# A minibinder at the phenylalanine loop of a prolyl-tRNA synthetase associated domain

A loop phenylalanine stood out on this target, a prolyl-tRNA synthetase associated domain-containing protein from Eubacteriales. Two helices of the 78-residue starting binder met over its ring. All structures and binding effects described here were predicted by computer, not measured at the bench.

Target: MGEMKEEMEKILHTLKEKGVDFEEYHHEALDNVLQREEKDLCFDAKICKNLFVTTRKRDRVFLVMVEAHKKADLHRLAQALGTTHLGFAPQELLAERLGQKPGAVGPLGILHDRQGTVEVVFDESLRQASRVAMHPSVNTATVVLPFEQLEDLIRKNGNLIYFMNF

Starting binder: NEEDVTEADIKEFASQGLQYVGNQPDLNEEELEKAFLEFAEAARDGEDLPPPFKDPNSPKYKEAMRLFLKMYDKFRKQ

A model of the two together, with the target as the first chain:
């Protein structure tokens, strides 16, 4: 867990260096007042399900962000991406490619993916969102930032981005 | 194939369920159970899911769901 806190700090540092307009919420570090506000607040941001999926041979690896209320369909996803059958990736692959653990999966993990090996799939509806919420590789914090800036960050990191309807 | 499902498999399945829920704060137990079922159905259509995880009445499935609930509760309270 200390290793993940170090990963979070690297991510936040990078976001600051790149001038990303993010807000951060720390669940563990918050006093009771801020924790109550976070609990009572509907984020002015889209909340997503995060799926880390791969082919059987692991020749393609995807991080998928879908609006929380929508149902993911791995068969339709595979067809649209032109891949073989997809399944959820094991934890070791998540750690290897994104430096993340299951409770804290999010697209900011692409900063760990120096080789741009993970392909990112966004719900098309996120294009219309002003901001999105995600974990900075820990489950004790949430980062909210403009979707356009997230997209730019991922593209500049060298990862492929796809948009799909779910 | 109950005997083919290890404790590591159960932990992995529960963890993938937690991944699926994402940043959804303040889900109650009923909502979490529905989300886990939704996750399990998505995973059933995927690669090589052990048969007990395809059956919500399987003891191994229920064990994974209970672990998932515990993981989520721990996440929320941090």
């Amino acid at each position: 867990m200390g290793e993940m806190k170090e990963e979070m700090e690297k991510i936040l540092h990078t976001l600051k260096e790149k001038g990303v307009d993010f807000e951060e919420y720390h669940h563990e570090a918050l006093d009771n007042v801020l924790q109550r506000e976070e609990k009572d607040l509907c984020f002015d941001a889209k909340i997503c399900k995060n799926l880390f999926v791969t082919t059987r041979k692991r020749d393609r690896v995807f991080l998928v962000m879908v609006e929380a209320h929508k149902k993911a369909d791995l068969h339709r996803l595979a067809q649209a991406l032109g891949t073989t059958h997809l399944g959820f990736a094991p934890q070791e692959l998540l750690a290897e490619r994104l430096g993340q653990k299951p409770g804290a999966v999010g697209p900011l993990g692409i900063l760990h993916d120096r080789q741009g090996t993970v392909e990112v799939v966004f719900d098309e509806s996120l294009r219309q969102a002003s901001r999105v919420a995600m974990h900075p590789s820990v489950n004790t914090a949430t980062v909210v930032l403009p979707f356009e800036q997230l997209e730019d960050l991922i593209r500049k990191n060298g990862n492929l981005i796809y948009f799909m309807n779910f | 194939n109950e005997e083919d499902v290890t404790e590591a498999d159960i932990k992995e399945f529960a963890s993938q369920g937690l991944q699926y829920v994402g940043n959804q704060p303040d889900l109650n137990e009923e909502e979490l159970e529905k989300a886990f079922l939704e996750f399990a159905e998505a995973a059933r259509d995927g690669e090589d899911l052990p048969p007990p995880f395809k059956d919500p009445n399987s003891p191994k499935y229920k064990e994974a769901m209970r672990l998932f609930l515990k993981m989520y509760d721990k996440f929320r309270k941090q």

## Helix 1 and the outlying contacts

The first variant, Gln16Met, replaced a binder glutamine resting on that ring, the target's Phe88. It was predicted to be neutral and was not kept. Methionine lay against the same ring, suggesting that either long, flexible side chain could serve.

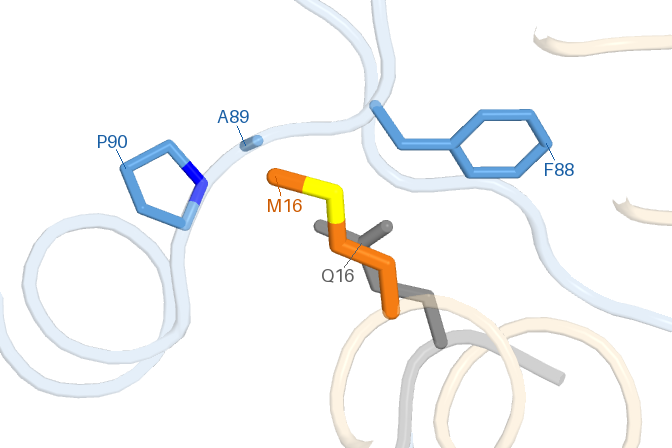
Gln16Met near target Phe88, Ala89 and Pro90, with the old side chain gray, the new one orange and target residues blue. The close-ups each come from a single predicted structure, whose polar contacts are dashed; the text follows the consensus of the predictions, so the two can differ.

Glu12Leu+Leu18Lys changed a glutamate that met target Pro90 and hydrogen-bonded to the Gln91 backbone, close to the like-charged Glu92, and a leucine lying on target Gly103. The pair underperformed badly in silico. No reliable binding arrangement emerged; a lost hydrogen bond or a charge in a nonpolar contact could have been responsible.

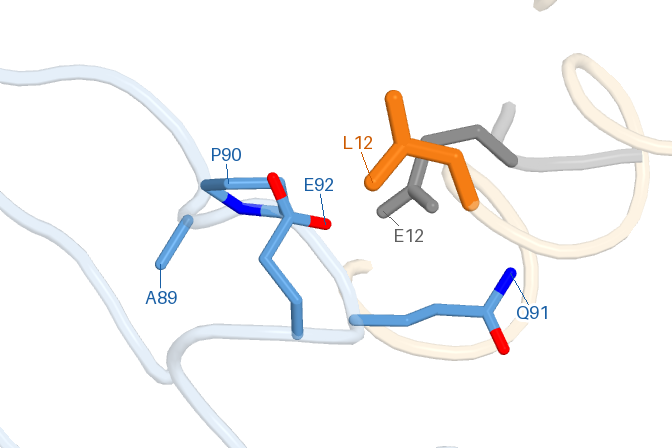
Glu12Leu, laid onto the earlier design's pose, near target Pro90, Gln91 and Glu92.

In Gln24Leu+Phe75Trp, the original loop glutamine touched target Ala68, and the helix 3 phenylalanine touched target Asn139. This variant ranked far higher and became the running best. Leucine added target Lys49, while tryptophan reached target Gly103 and gained a backbone hydrogen bond to Asn139. Broader nonpolar packing probably helped, though neither swap was tested alone.

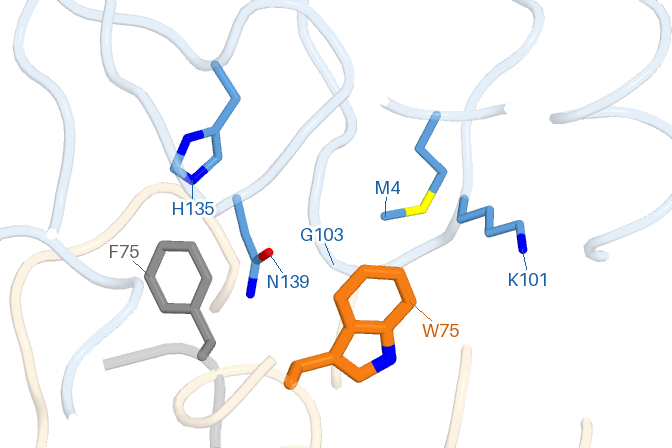
Phe75Trp among target Met4, Gly103, His135 and Asn139.

Lys11Glu reversed a helix 1 charge that only grazed target Gln91. The ranking hardly moved, and the running best stood. Glutamate stayed equally peripheral, so charge here seemed to matter little.

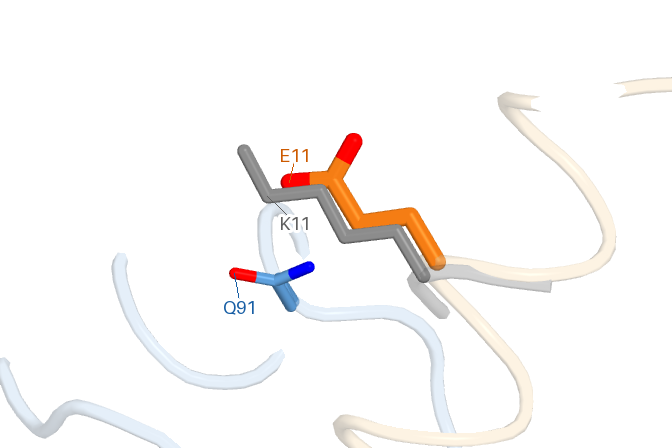
Lys11Glu beside target Gln91.

## The loop after helix 1

Asp26Asn altered a residue that packed against target Val33 and Gln35, shared a backbone hydrogen bond with Leu34, and sat near the like-charged Asp31. The swap was predicted to be strongly deleterious. Asparagine merely brushed target Leu30. Removing a repulsion might have helped, but the loop apparently lost its seating.

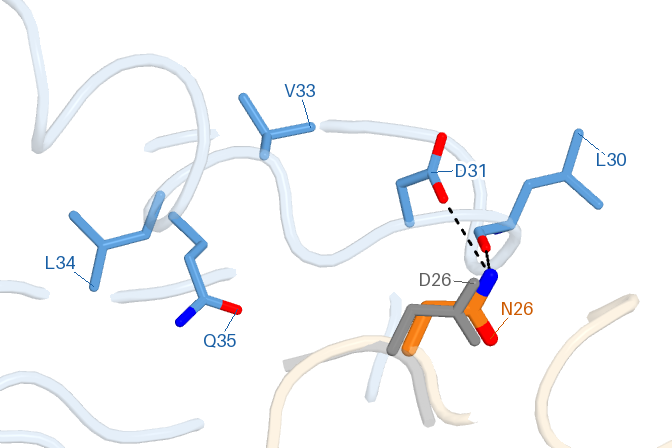
Asp26Asn near target residues Leu30 through Gln35.

Leu27Ala+Lys77Arg involved two marginal residues, the leucine near target Arg36 and the lysine near target Leu30 and Asn32. By the model, this variant was much less likely to bind. Neither replacement held a consistent contact, and binder Asn23 and Leu24 lost interactions, hinting at an indirect effect on the loop.

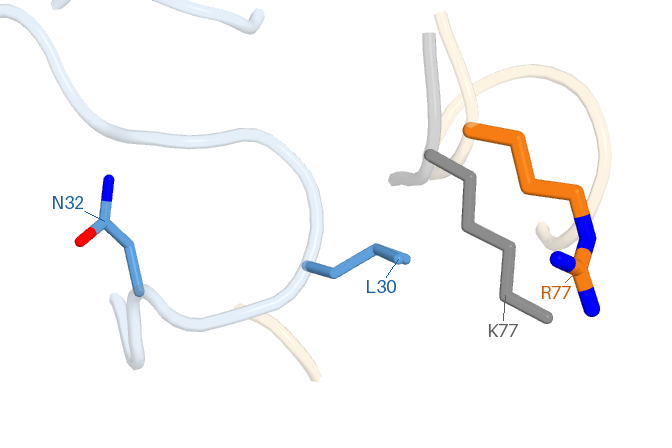
Lys77Arg near target Leu30 and Asn32.

## Helix 2 and the binder's tail

Ala42Ile+Asp45Gln modified helix 2, where the alanine touched target Phe88 and the aspartate, with a backbone hydrogen bond to target His85, lay near the acidic Asp73. The pair outperformed the running best in silico and replaced it. Isoleucine extended the packing to target Lys71 and Leu74, and glutamine hydrogen-bonded to the backbone of target Leu74 and His75. Better filling and relief of repulsion were both plausible contributors.

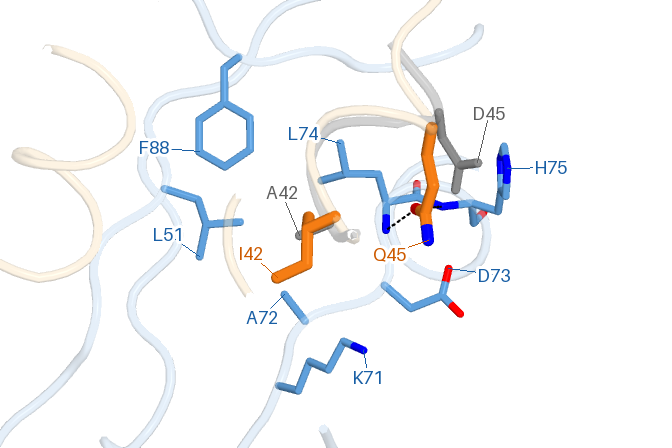
Ala42Ile+Asp45Gln among target Lys71, Asp73, Leu74, His75 and Phe88.

Gln78Tyr changed the binder's terminal residue, whose backbone hydrogen-bonded with target Asn139 and Thr140. It was expected to reduce affinity sharply. Tyrosine scarcely reached Thr140, and binder Asn23 and Trp75 also shed contacts. The ring may have unsettled the tail.

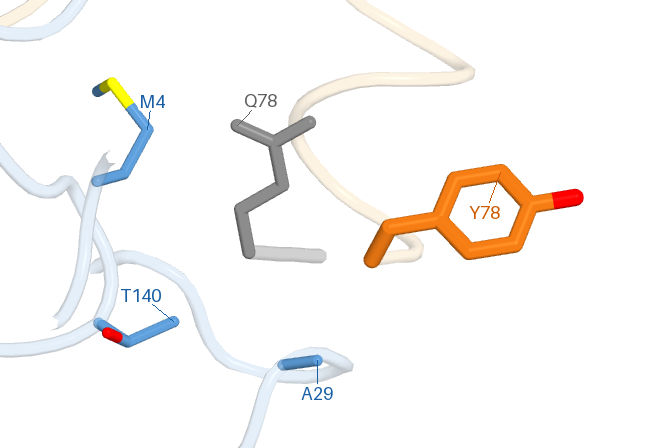
Gln78Tyr near target Met4, Ala29 and Thr140.

Phe39Tyr+Ile42Tyr replaced two residues packed on target Phe88, the isoleucine also touching Lys71 and Leu74. The variant ranked far lower. The model could not place it confidently, perhaps because the added bulk and hydroxyls did not fit this nonpolar patch.

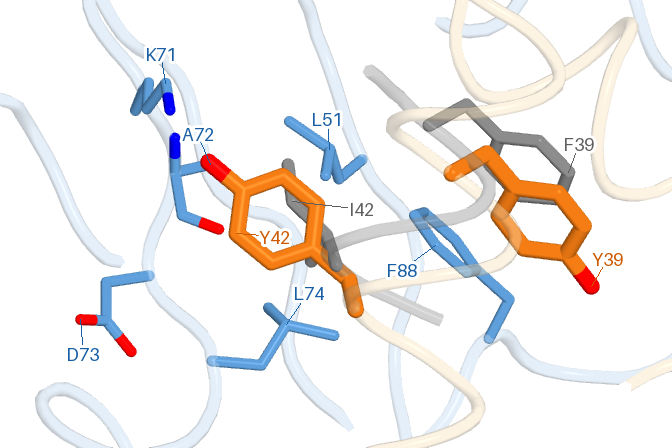
Phe39Tyr+Ile42Tyr near target Leu51, Lys71, Leu74 and Phe88.

Glu47Gln neutralized a residue that formed a salt bridge with target Arg56 and a hydrogen bond with His85. The swap was predicted to be deleterious. Glutamine lay against target His85 and Gly87 but made neither polar interaction, suggesting that the negative charge was useful.

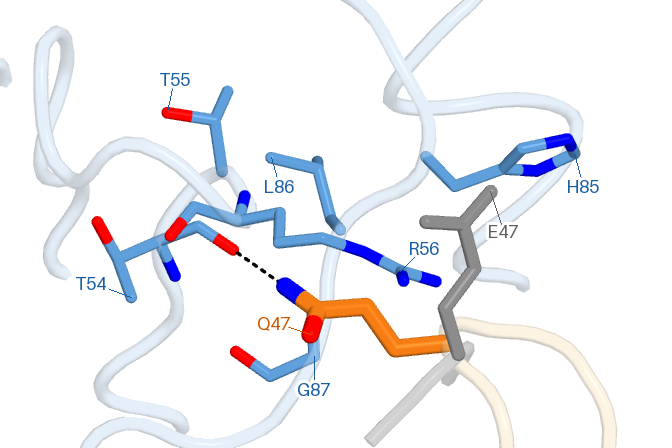
Glu47Gln near target Arg56, His85 and Gly87.

## Around the target's His135 and Gly103

Asn23Lys replaced a binder asparagine that hydrogen-bonded to the backbone of target Cys48, Ala133 and His135 and packed on Met134. It fell far below the running best in silico. Lysine only leaned on His135. An amide both donates and accepts hydrogen bonds, which a long, charged donor probably could not reproduce.

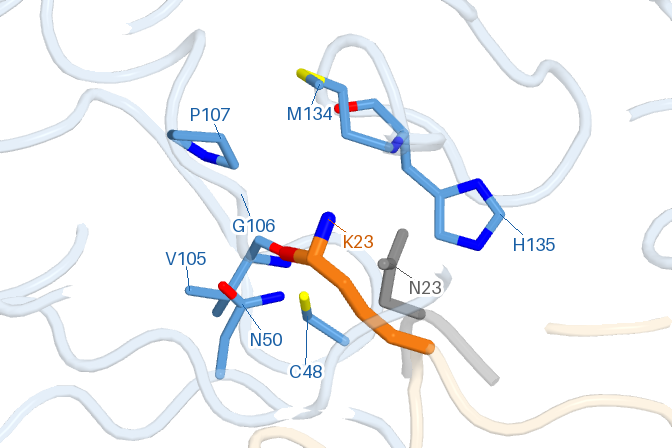
Asn23Lys near target Cys48, Met134 and His135.

Asn23Gln+Phe39Tyr lengthened that same amide and added a hydroxyl to the binder ring lying on target Phe88. The model judged binding much less likely and found no dependable pose. Glutamine may have been too long, but Phe39Tyr had also featured in an earlier unplaced variant, so the cause remained open.

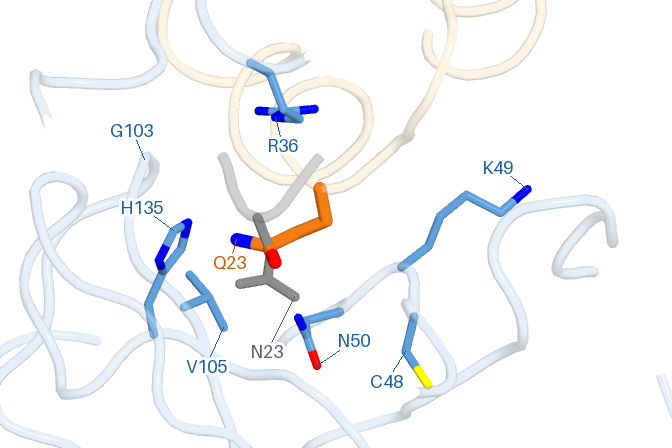
Asn23Gln near target Cys48, Asn50 and His135.

With Ala43Leu+Arg76Met, the outgoing alanine contacted target Phe88, and the arginine skimmed target Ala29 and Asn139. A large drop in affinity was predicted. Leucine stayed on Phe88 and methionine packed on Ala29, but binder Gln16 and Asn23 lost hydrogen bonds to the target backbone. Extra bulk at position 43 may have shifted the binder.

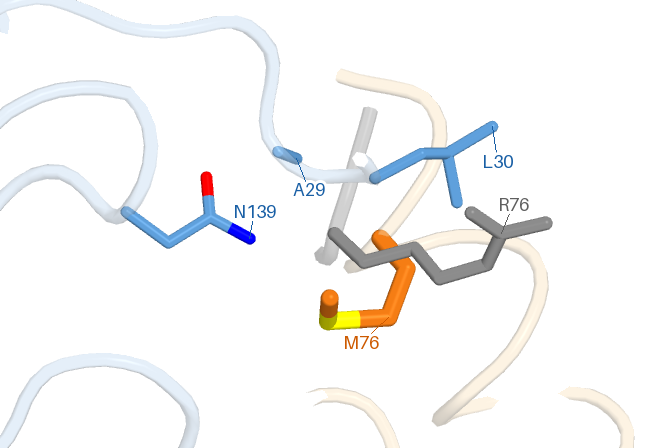
Arg76Met near target Ala29, Leu30 and Asn139.

Leu18Met+Gln78Ala exchanged the leucine on target Pro102 and Gly103 and the glutamine bonded to target Asn139 and Thr140. This combination ranked lower. Methionine made only glancing contact and alanine none that persisted, so either loosened end of the contact could have mattered.

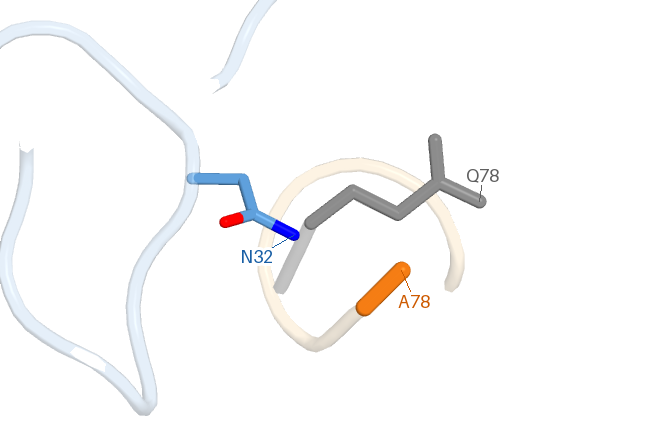
Gln78Ala near target Asn32, with the old binder laid onto the new pose.

Gln19Ala trimmed a helix 1 residue that hydrogen-bonded to the backbone of target Phe52 and packed on Phe52, Pro102 and Val105. It was expected to enhance affinity and became the running best. Alanine retained Pro102 and Val105, while binder Gln78 picked up target Met1. The hydrogen bond may not have repaid the cost of burying a polar group, and alanine also suits helices.

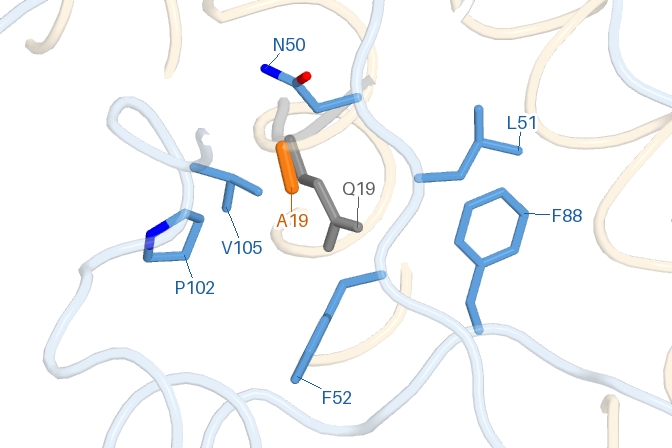
Gln19Ala among target Phe52, Pro102 and Val105.

Asn23Ser+Arg76Tyr shortened the asparagine bonded to target Cys48, Ala133 and His135, and replaced an arginine at the fringe of target Ala29, Leu30, Asn139 and Thr140. The pair underperformed by a wide margin in silico. Serine kept only the Cys48 bond, tyrosine hardly met His135, and binder Trp75 lost some packing. Serine was probably too short to span the site, though tyrosine may have contributed.

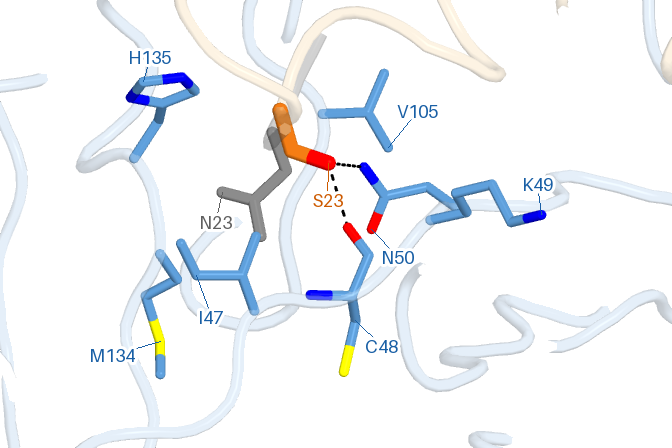
Asn23Ser near target Cys48, Met134 and His135.

## What the target wants

The best design carried Gln19Ala+Gln24Leu+Ala42Ile+Asp45Gln+Phe75Trp. It ranked far above the start, with a confidently predicted interface.

Best design: NEEDVTEADIKEFASQGLAYVGNLPDLNEEELEKAFLEFAEIARQGEDLPPPFKDPNSPKYKEAMRLFLKMYDKWRKQ

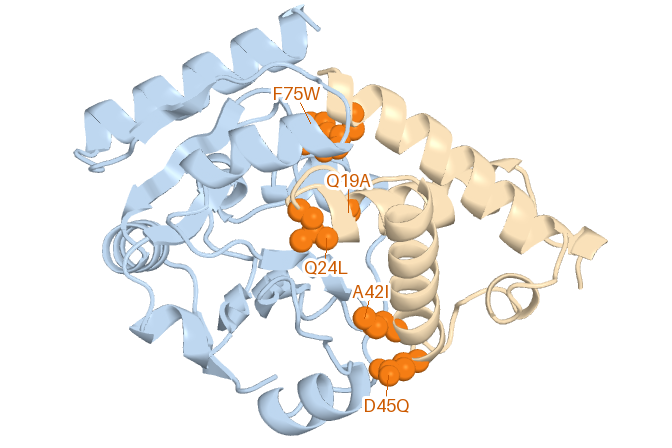
The whole final complex, with the target pale blue, the binder pale orange and side chains that differ from the start as orange spheres.

The predictions favored closely fitted nonpolar side chains: binder Phe39, Ile42 and Ala43 around target Phe88, Leu18 and a small Ala19 against target Pro102, Leu24 on target Lys49 and Ala68, and a broad Trp75 between target Gly103 and Asn139. Several of these preferences rested on paired swaps.

Among polar binder residues, they favored Asn23 for its hydrogen bonds to the target backbone, neutral Gln45 beside target Leu74 and His75, Asp26 in the loop and Gln78 at the tail. Acidic Glu38, Glu41 and Glu47 paired with target Lys49, Lys71 and Arg56, respectively, although only Glu47 was probed. Positions 11 and 16 tolerated the swaps tried.

The predictions argued against changing the length or charge of Asn23, neutralizing Asp26 or Glu47, putting tyrosine at the tail, and crowding target Phe88 with tyrosines.